The target is a thioesterase domain-containing protein from Actinomycetota. The site is an exposed β-strand edge and the helix beside it, offering backbone hydrogen bonds and a hydrophobic patch, with arginines around the rim.

Target sequence: MGEEPPRYELSLAGVDAMLEAEFPGTGNSCTELGPTHAVARRPVDAGAIRPGGFVSGPTQFGLADAALWYLAFGAIGRIEPMALTSELSIRFLRPAQGSMLWARATLESAGSRSIVGSVKVWCDDREDKPSAVAQGTYVLPRAG

The starting design was a 72-residue minibinder: GTTYTIELEVEFDKDEGTVTITLTVTVTDDDGDEEVTTWTVTFPYDDDDSEEVVLEFILYLLELASFFIKNQ

Co-folded model of the target and the binder:
């Protein structure tokens, strides 16, 4: 790099610091971070709910996207906020209801500048009955 | 300069009972190189609420596309 940008430690605290500094108000956090998986969560608040009390599709999609983003950090061994979505697909399986929304991303493949992951999305303790499943590809910025 | 193409597709699959919405953004730079980003959403088709849900996702995906374009 030609500059001395802030660097974040590859840890849960480092992800929290990056989110506070660069994406304040994002509403979700990373609770597990490893080389082949990551877990994200967010509280289900009024902004996350459709009429009828179910978690909205956009809220679920956004958390799945965040989980893949965190997975990319773990897979490449550094926090890289500039990793970008190349493809993201979600399939909604059943209504989502609860107080906490969770997403677990699992590494399926890693290339030189890309990672492919799969995601389960669920509420509370019902990981065995996910409300949605997703798959996506994140790409790293090219050296310049 | 840079050219942005946004494509939106909505497909109803009567056999599976699902609707799929796909938004694709293609960015073409000055050199003619293309970068493509695709978002796909699939959910069960329910006659009672499906039109409202389809519209909700279309608007959401367009917001994602706008954010993506602005942060290129």
């Amino acid at each position: 790099m030609g500059e001395e940008p802030p660097r974040y430690e590859l840890s849960l605290a480092g992800v929290d610091a990056m989110l506070e500094a660069e994406f304040p108000g994002t509403g979700n956090s990373c609770t597990e971070l490893g080389p082949t998986h990551a877990v994200a969560r967010r509280p289900v608040d009024a902004g996350a709910i459709r009429p009828g009390g179910f978690v909205s599709g956009p809220t679920q999609f956004g958390l799945a996207d965040a989980a893949l983003w965190y997975l990319a950090f773990g897979a490449i061994g550094r926090i890289e906020p500039m990793a970008l979505t190349s493809e993201l697909s979600i399939r909604f399986l059943r209504p989502a209801q609860g107080s906490m929304l969770w997403a677990r991303a699992t590494l399926e493949s890693a290339g030189s500048r890309s990672i492919v992951g799969s995601v389960k999305v669920w509420c509370d303790d019902r990981e065995d009955k996910p409300s949605a499943v997703a798959q996506g590809t994140y790409v790293l910025p090219r050296a310049g | 300069g840079t050219t942005y193409t946004i494509e939106l597709e909505v497909e109803f699959d009567k056999d599976e009972g699902t609707v799929t919405i796909t938004l694709t953004v293609t960015v073409t730079d000055d050199d003619g190189d293309e970068e493509v980003t695709t978002w796909t959403v699939t959910f069960p088709y329910d006659d009672d609420d499906s039109e409202e849900v389809v519209l909700e996702f279309i608007l959401y995906l367009l917001e994602l596309a706008s954010f993506f374009i602005k942060n290129q």

All structures and binding effects here were predicted by computer, and none was measured.

At the start, the binder's third strand paired with target Ser86, Leu88, Ile90 and Phe92, while its helix lay across target Pro58 and Phe61. Each step mutated the best design so far, called the parent. Mutations always refer to the binder.

The first step combined P44L and Y60L. The strand's Pro44 had rested on target Phe92, and the helix's Tyr60 on target Pro58 and Phe61. The variant was predicted to bind far worse, with no reliable placement on the target. Losing proline's rigidity, tyrosine's broad ring or both may have been responsible.

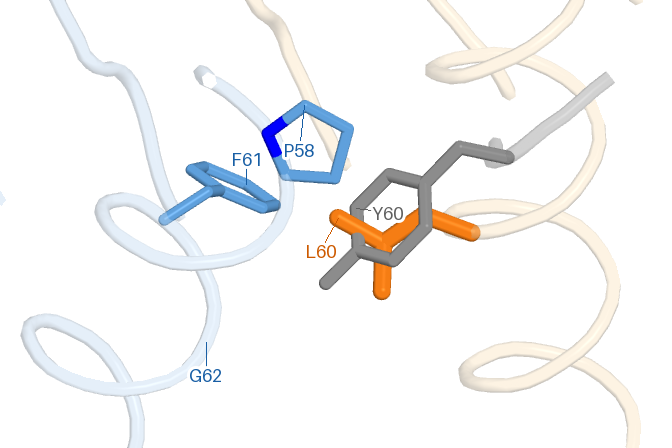
Y60L beside target Pro58, Phe61 and Gly62, with the old side chain in gray, the new one in orange and target residues in blue. Throughout, dashed lines are the polar contacts of just the one model drawn; the description keeps to bonds found in a majority of the models.

Next came V25A and V36T. Val25, in the second strand, had no lasting target contact, and Val36, in the third, only grazed target Ser86. The predicted effect on binding was an improvement, and this became the parent. Ala25 and Thr36 made no new contacts, so the interface did not explain the gain.

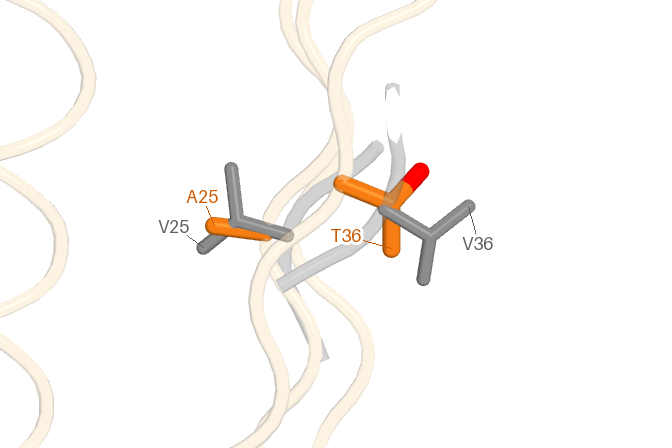
V36T and V25A, with no target residue near enough to draw.

W39I and L61F changed a strand tryptophan lying against target Phe61 and a helix leucine that just brushed it. With these in place, the modelled binder held the target more loosely. Ile39 still reached target Phe61, but the new phenylalanine made no stable contact, and binder Val41 and Leu64 lost theirs with that ring. Despite added contacts with target Arg50, the hydrophobic patch seemed less well covered.

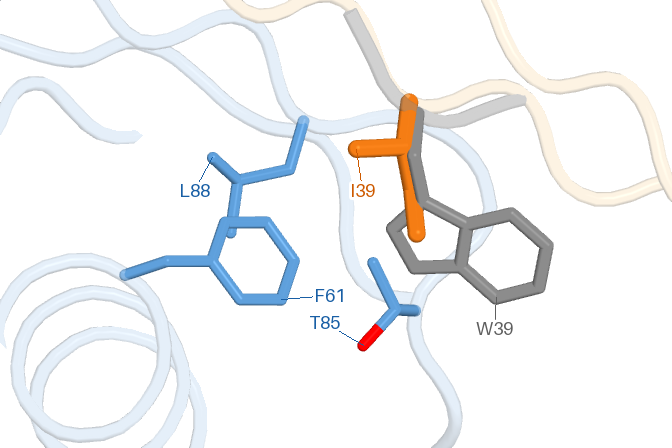
W39I with target Phe61, Thr85 and Leu88.

E16K reversed a loop charge that barely reached target Arg91, while F57I replaced a helix ring nestled against target Gly57, Pro58 and Phe92. Predicted binding was far weaker than the parent's, and no dependable pose emerged. Isoleucine may have underfilled the ring's space, though placing lysine near an arginine could also have hurt.

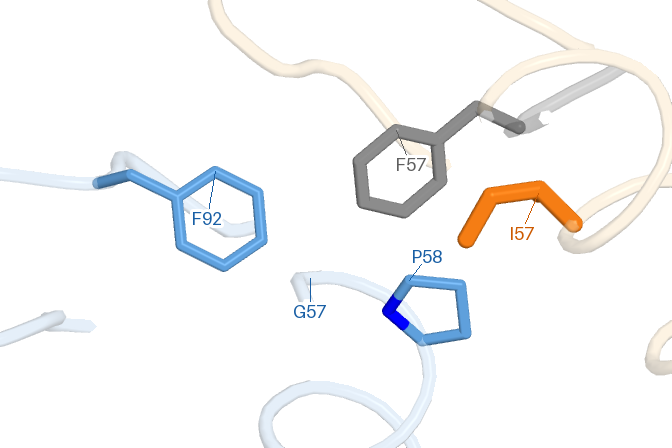
F57I with target Gly57, Pro58 and Phe92.

E35I, T42E and P44R all fell on the pairing strand. Glu35 had formed a salt bridge with target Arg142. Thr42 had paired with the backbone of target Ile90 and Phe92 and leaned on Arg91, while Pro44 met Phe92. The binder ended up with worse predicted binding. Glu42 added a salt bridge to target Arg91, but this apparently could not offset Ile35 losing contact and Arg44 only skimming Phe92.

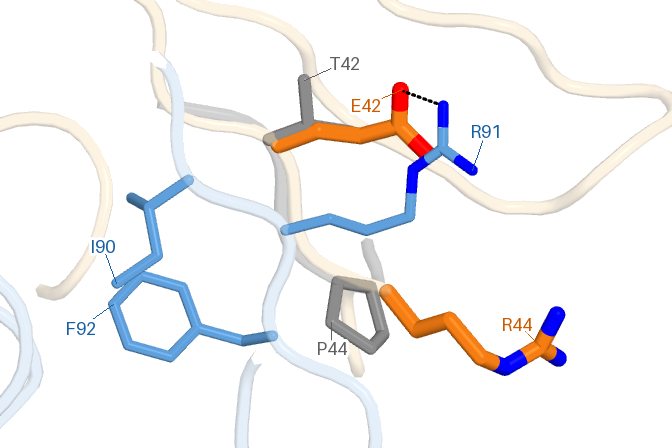
T42E and P44R with target Ile90, Arg91 and Phe92.

The following step tried E35Y, T38N and Q72P. Glu35 had bridged to target Arg142, Thr38 had paired with target Ser86 and Leu88, and terminal Gln72 had grazed target Leu84. The computed effect was a reduction in binding. Asn38 kept the pairing and touched target Glu87, and Pro72 changed little, but Tyr35 lost the bridge. That loss was a plausible cause, as was asparagine's weaker preference for strands.

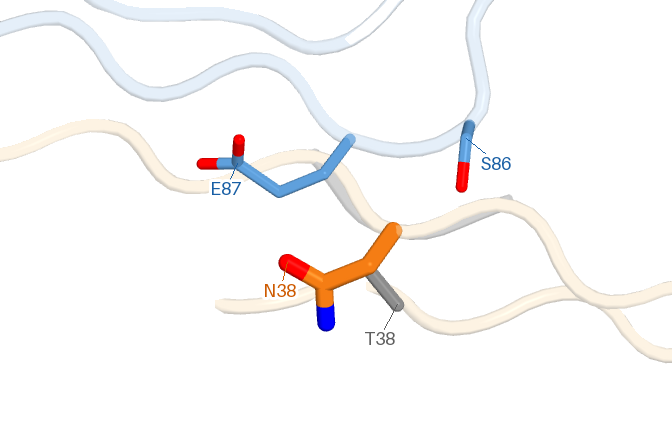
T38N with target Ser86 and Glu87.

V41E, P44E and E56D came together. Val41 had sat among target Phe61, Ile90 and Phe92, with Pro44 also on Phe92. Helix residue Glu56 had bridged to target Arg50 and touched Pro58. The variant was expected to bind much more loosely and had no convincing pose. Burying a charge at position 41 was a likely penalty, though the other mutations could have contributed.

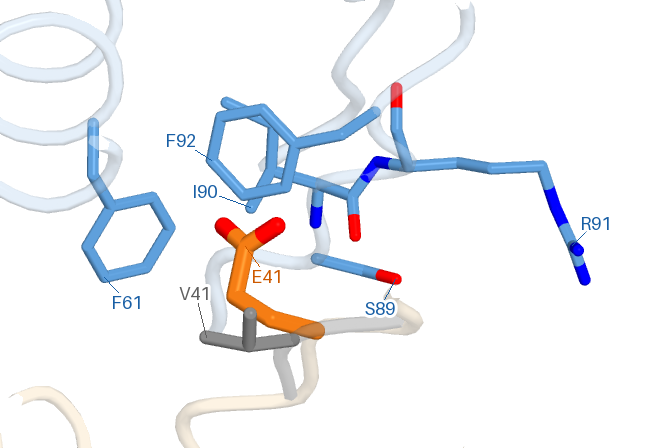
V41E, overlaid on the earlier design's pose, with target Phe61, Ile90 and Phe92.

T42N and Y60L altered the threonine beside target Arg91 and the tyrosine covering target Pro58 and Phe61. Predicted binding fell far below the parent's. Asn42 kept the strand pairing and added a hydrogen bond to target Arg91, and Leu60 retained tyrosine's partners, although binder Glu56 slipped off Pro58. Leucine may have touched the same residues while covering them less fully.

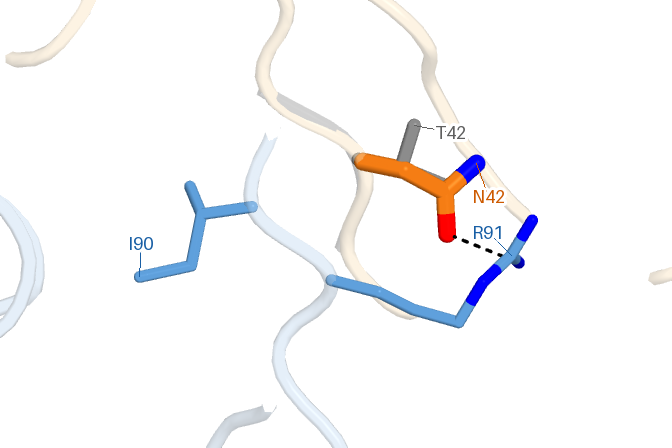
T42N with target Ile90 and Arg91.

T40I and P44F enlarged two strand residues. Thr40 had paired with target Leu88 and Ile90 and rested on Ser89, while Pro44 lay on target Phe92. The binder came out far worse in the prediction. Ile40 preserved its contacts and added target Glu87, whereas Phe44 met Arg91 instead of Phe92. Proline's compact fit at the strand's end may have been hard to replace.

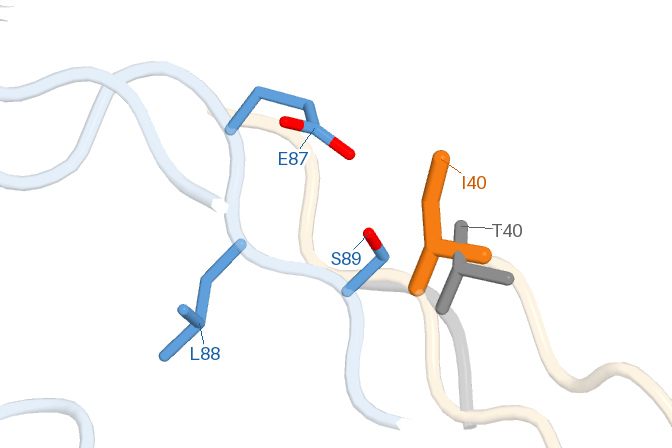
T40I with target Glu87, Leu88 and Ser89.

P44M and L61I replaced the proline on target Phe92 and the leucine at the fringe of target Phe61. The modelled effect was a large reduction in binding. Neither new residue held a target contact, and binder Glu56 left target Pro58. Besides the missing proline, a β-branched isoleucine may have unsettled the helix.

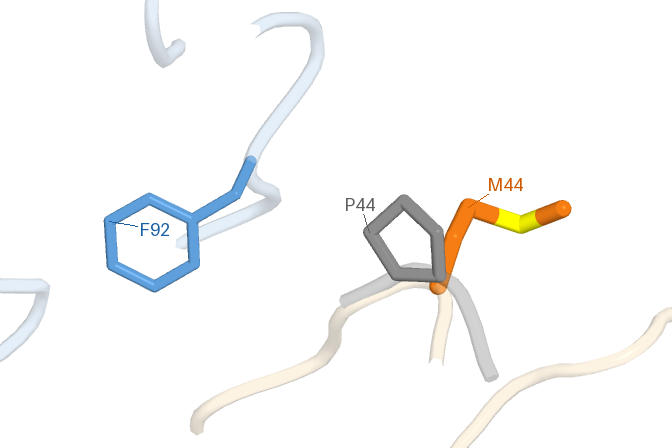
P44M with target Phe92.

D15E in a loop and S50T in the helix changed residues with no persistent target contact. The variant was predicted to bind about as before, and the parent was kept. Neither replacement engaged the target, consistent with conservative changes away from the interface.

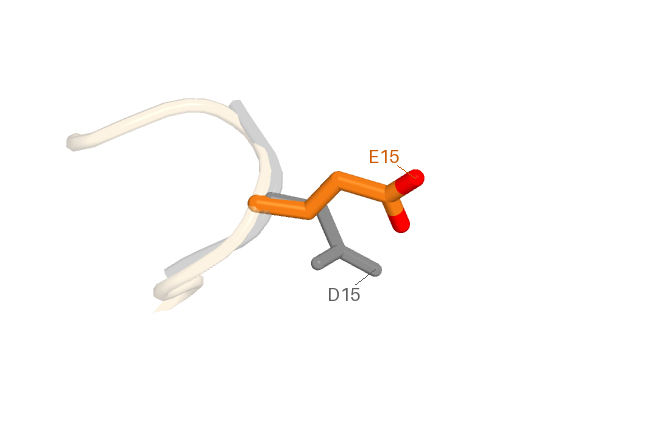
D15E, with no target residue within drawing range.

T42Y and F57I changed the threonine next to target Arg91 and the ring against target Gly57, Pro58 and Phe92. Binding appeared far weaker in the model. Tyr42 kept threonine's contacts, but Ile57 reached only target Pro58. This suggested that the larger ring was needed to span the target's helix and strand.

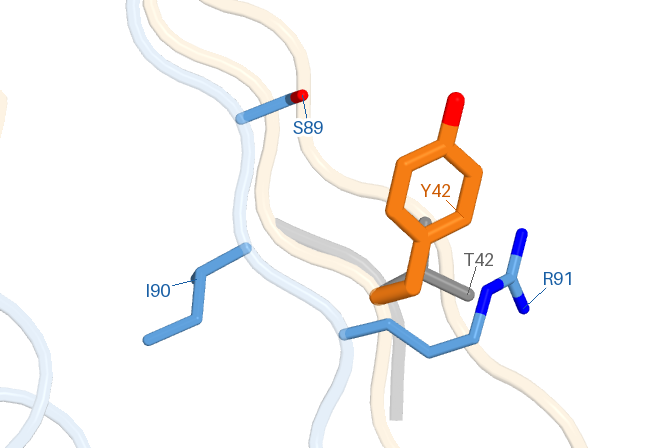
T42Y with target Ser89, Ile90 and Arg91.

T42Y was then paired with Y60I, again replacing the threonine by target Arg91, along with the tyrosine over target Pro58 and Phe61. Predicted binding ended up far worse, with no trustworthy pose. Like leucine, isoleucine may have been a poor substitute for the ring at 60, although Tyr42 could have shared the blame.

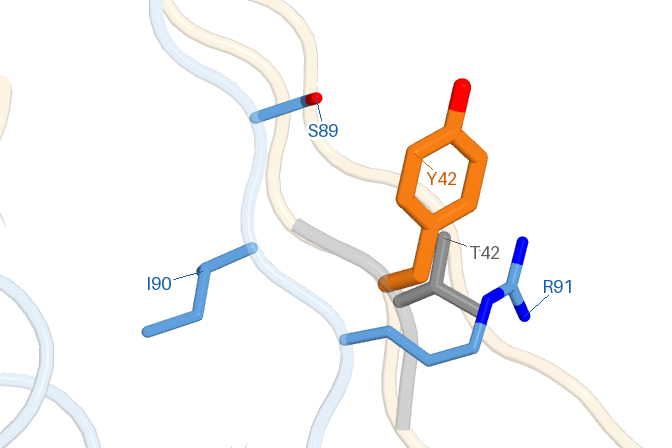
T42Y alongside target Ser89, Ile90 and Arg91.

L61R and L64V changed two helix leucines, the first grazing target Phe61 and the second resting on it. The computed effect was a steep drop in binding, and the binder found no reliable position. Arginine may have disrupted hydrophobic packing, and valine is generally unfavorable in helices.

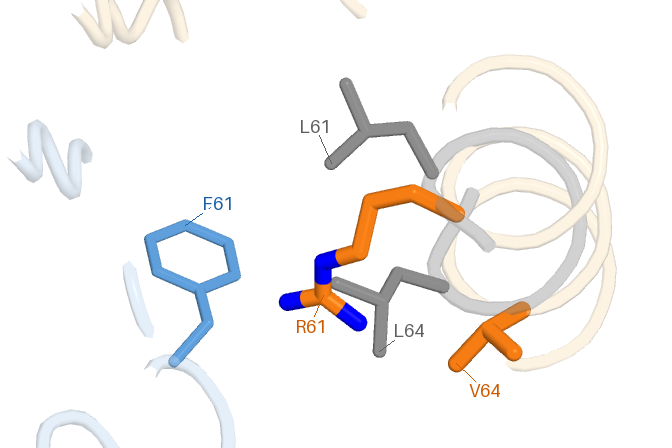
L61R and L64V, overlaid on the earlier design's pose, with target Phe61.

T42R and E56G replaced the threonine against target Arg91 and the glutamate that met target Arg50 and Pro58. The variant was predicted to bind more loosely. Arg42 preserved the backbone pairing but brought positive charge close to target Arg91, while Gly56 lost both contacts. Repulsion and the missing salt bridge probably both counted against it.

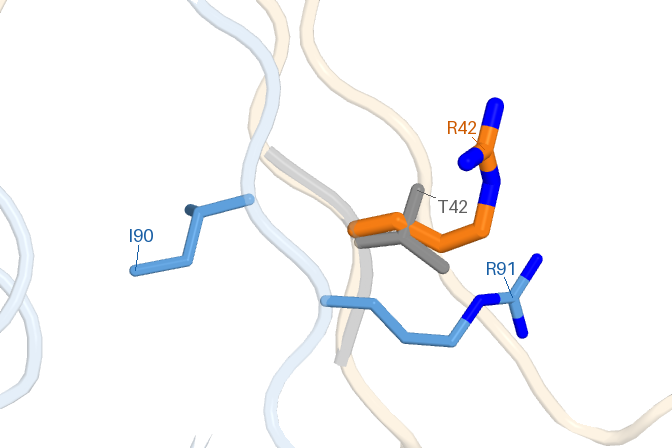
T42R with target Ile90 and Arg91.

Another step combined T37L, W39I and E63K. Thr37 had hydrogen-bonded to the backbone of target Thr85 and touched Thr85 and Ser86. Trp39 had lain on target Phe61, and the helix's Glu63 had no regular partner. Predicted binding rose, making this the new parent.

Leu37 gave up the hydrogen bond but stayed against target Thr85, Ile39 reached target Leu88 as well as Phe61, and Lys63 remained unengaged. Binder Glu52 gained a bridge to target Arg50, while Val41 left target Phe61. The aliphatic pair may have fitted the surface better, but W39I had also appeared in a weaker variant and could not be credited alone.

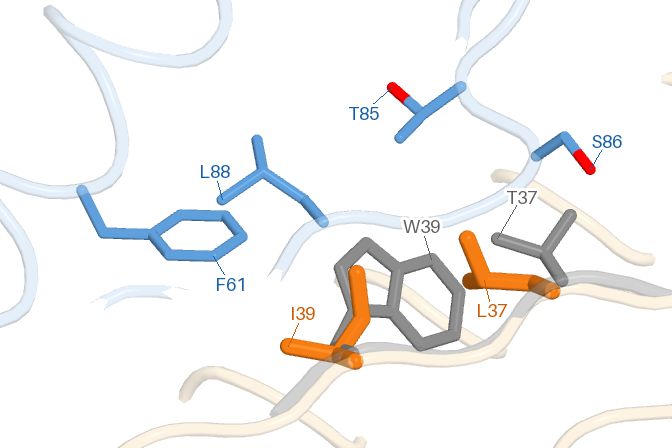
W39I and T37L with target Phe61, Thr85, Ser86 and Leu88.

L37N, T38Y and V53Q followed. Leu37 had rested on target Thr85, Thr38 had paired with target Ser86 and Leu88, and the helix's Val53 had brushed target Arg50. The prediction was far worse binding. Asn37 restored the hydrogen bond to target Thr85, Tyr38 kept the pairing and touched Glu87, and Gln53 changed little, but binder Ile39 lost target Leu88. Hydrophobic fit may have mattered more here than the recovered bond.

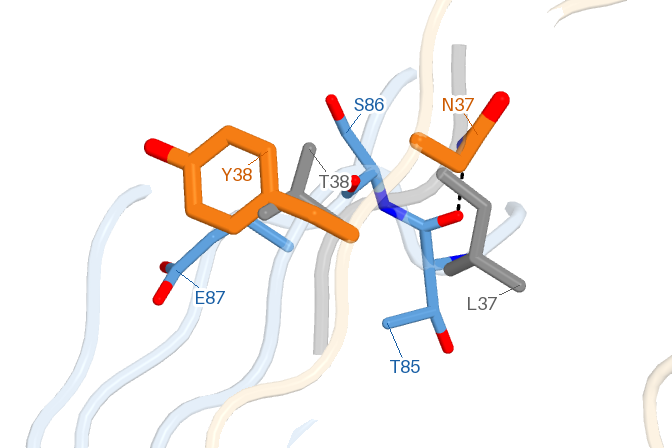
T38Y and L37N with target Thr85, Ser86 and Glu87.

F12I and L64K changed a first-strand residue with no sustained target contact and the helix leucine on target Phe61. The modelled effect was an improvement, and both were carried forward. Ile12 stayed out of contact, while Lys64 traded the ring for a salt bridge to target Asp65, plus a hydrogen bond and packing with Thr85.

Binder Leu37, Phe67 and Asn71 gained target Ser86, Leu84 and Met82, respectively, while Ile39 lost Leu88 and Glu56 lost Pro58. Lysine's long chain and charged tip plausibly suited this polar border, though F12I may have helped indirectly.

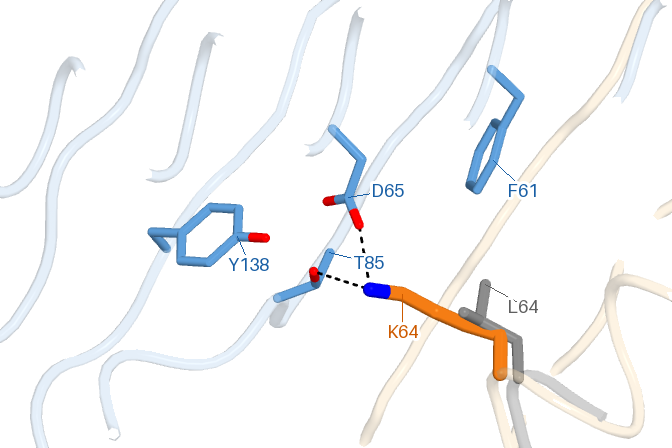
L64K with target Phe61, Asp65, Thr85 and Tyr138.

That design was the best overall, with a confidently modelled interface and far better predicted binding than the start. It carried F12I, V25A, V36T, T37L, W39I, E63K and L64K.

Final sequence: GTTYTIELEVEIDKDEGTVTITLTATVTDDDGDEETLTITVTFPYDDDDSEEVVLEFILYLLKKASFFIKNQ

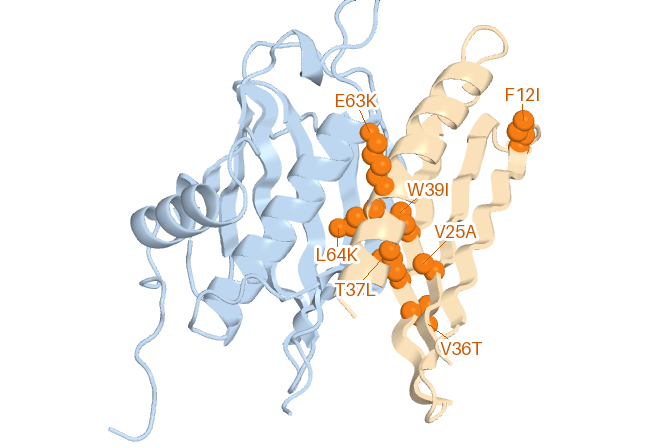
The final complex, with the target in pale blue, the binder in pale orange and side chains that differ from the start as orange spheres.

For this target, the predictions favor a strand paired with Ser86, Leu88, Ile90 and Phe92 through threonines at binder positions 38, 40 and 42. Alongside them, they favor hydrophobic Leu37, Ile39, Val41 and Phe43, with binder Phe57 and Tyr60 spreading their rings over the patch around target Pro58 and Phe61. Around the rim, they favor complementary charges: binder Glu35 for target Arg142, binder Asp49, Glu52 and Glu56 for target Arg50, and binder Lys64 for target Asp65.

Because mutations always came in groups, what to avoid is an inference. The predictions disfavor swapping the rings at binder positions 57 and 60 for aliphatic side chains, burying charge at 41, placing positive charge by target Arg91, or removing the acids at 35 and 56. They also favor keeping binder Pro44 and Leu61, which were not among the final contacts but may support the fold: every variant that replaced either was predicted to bind worse.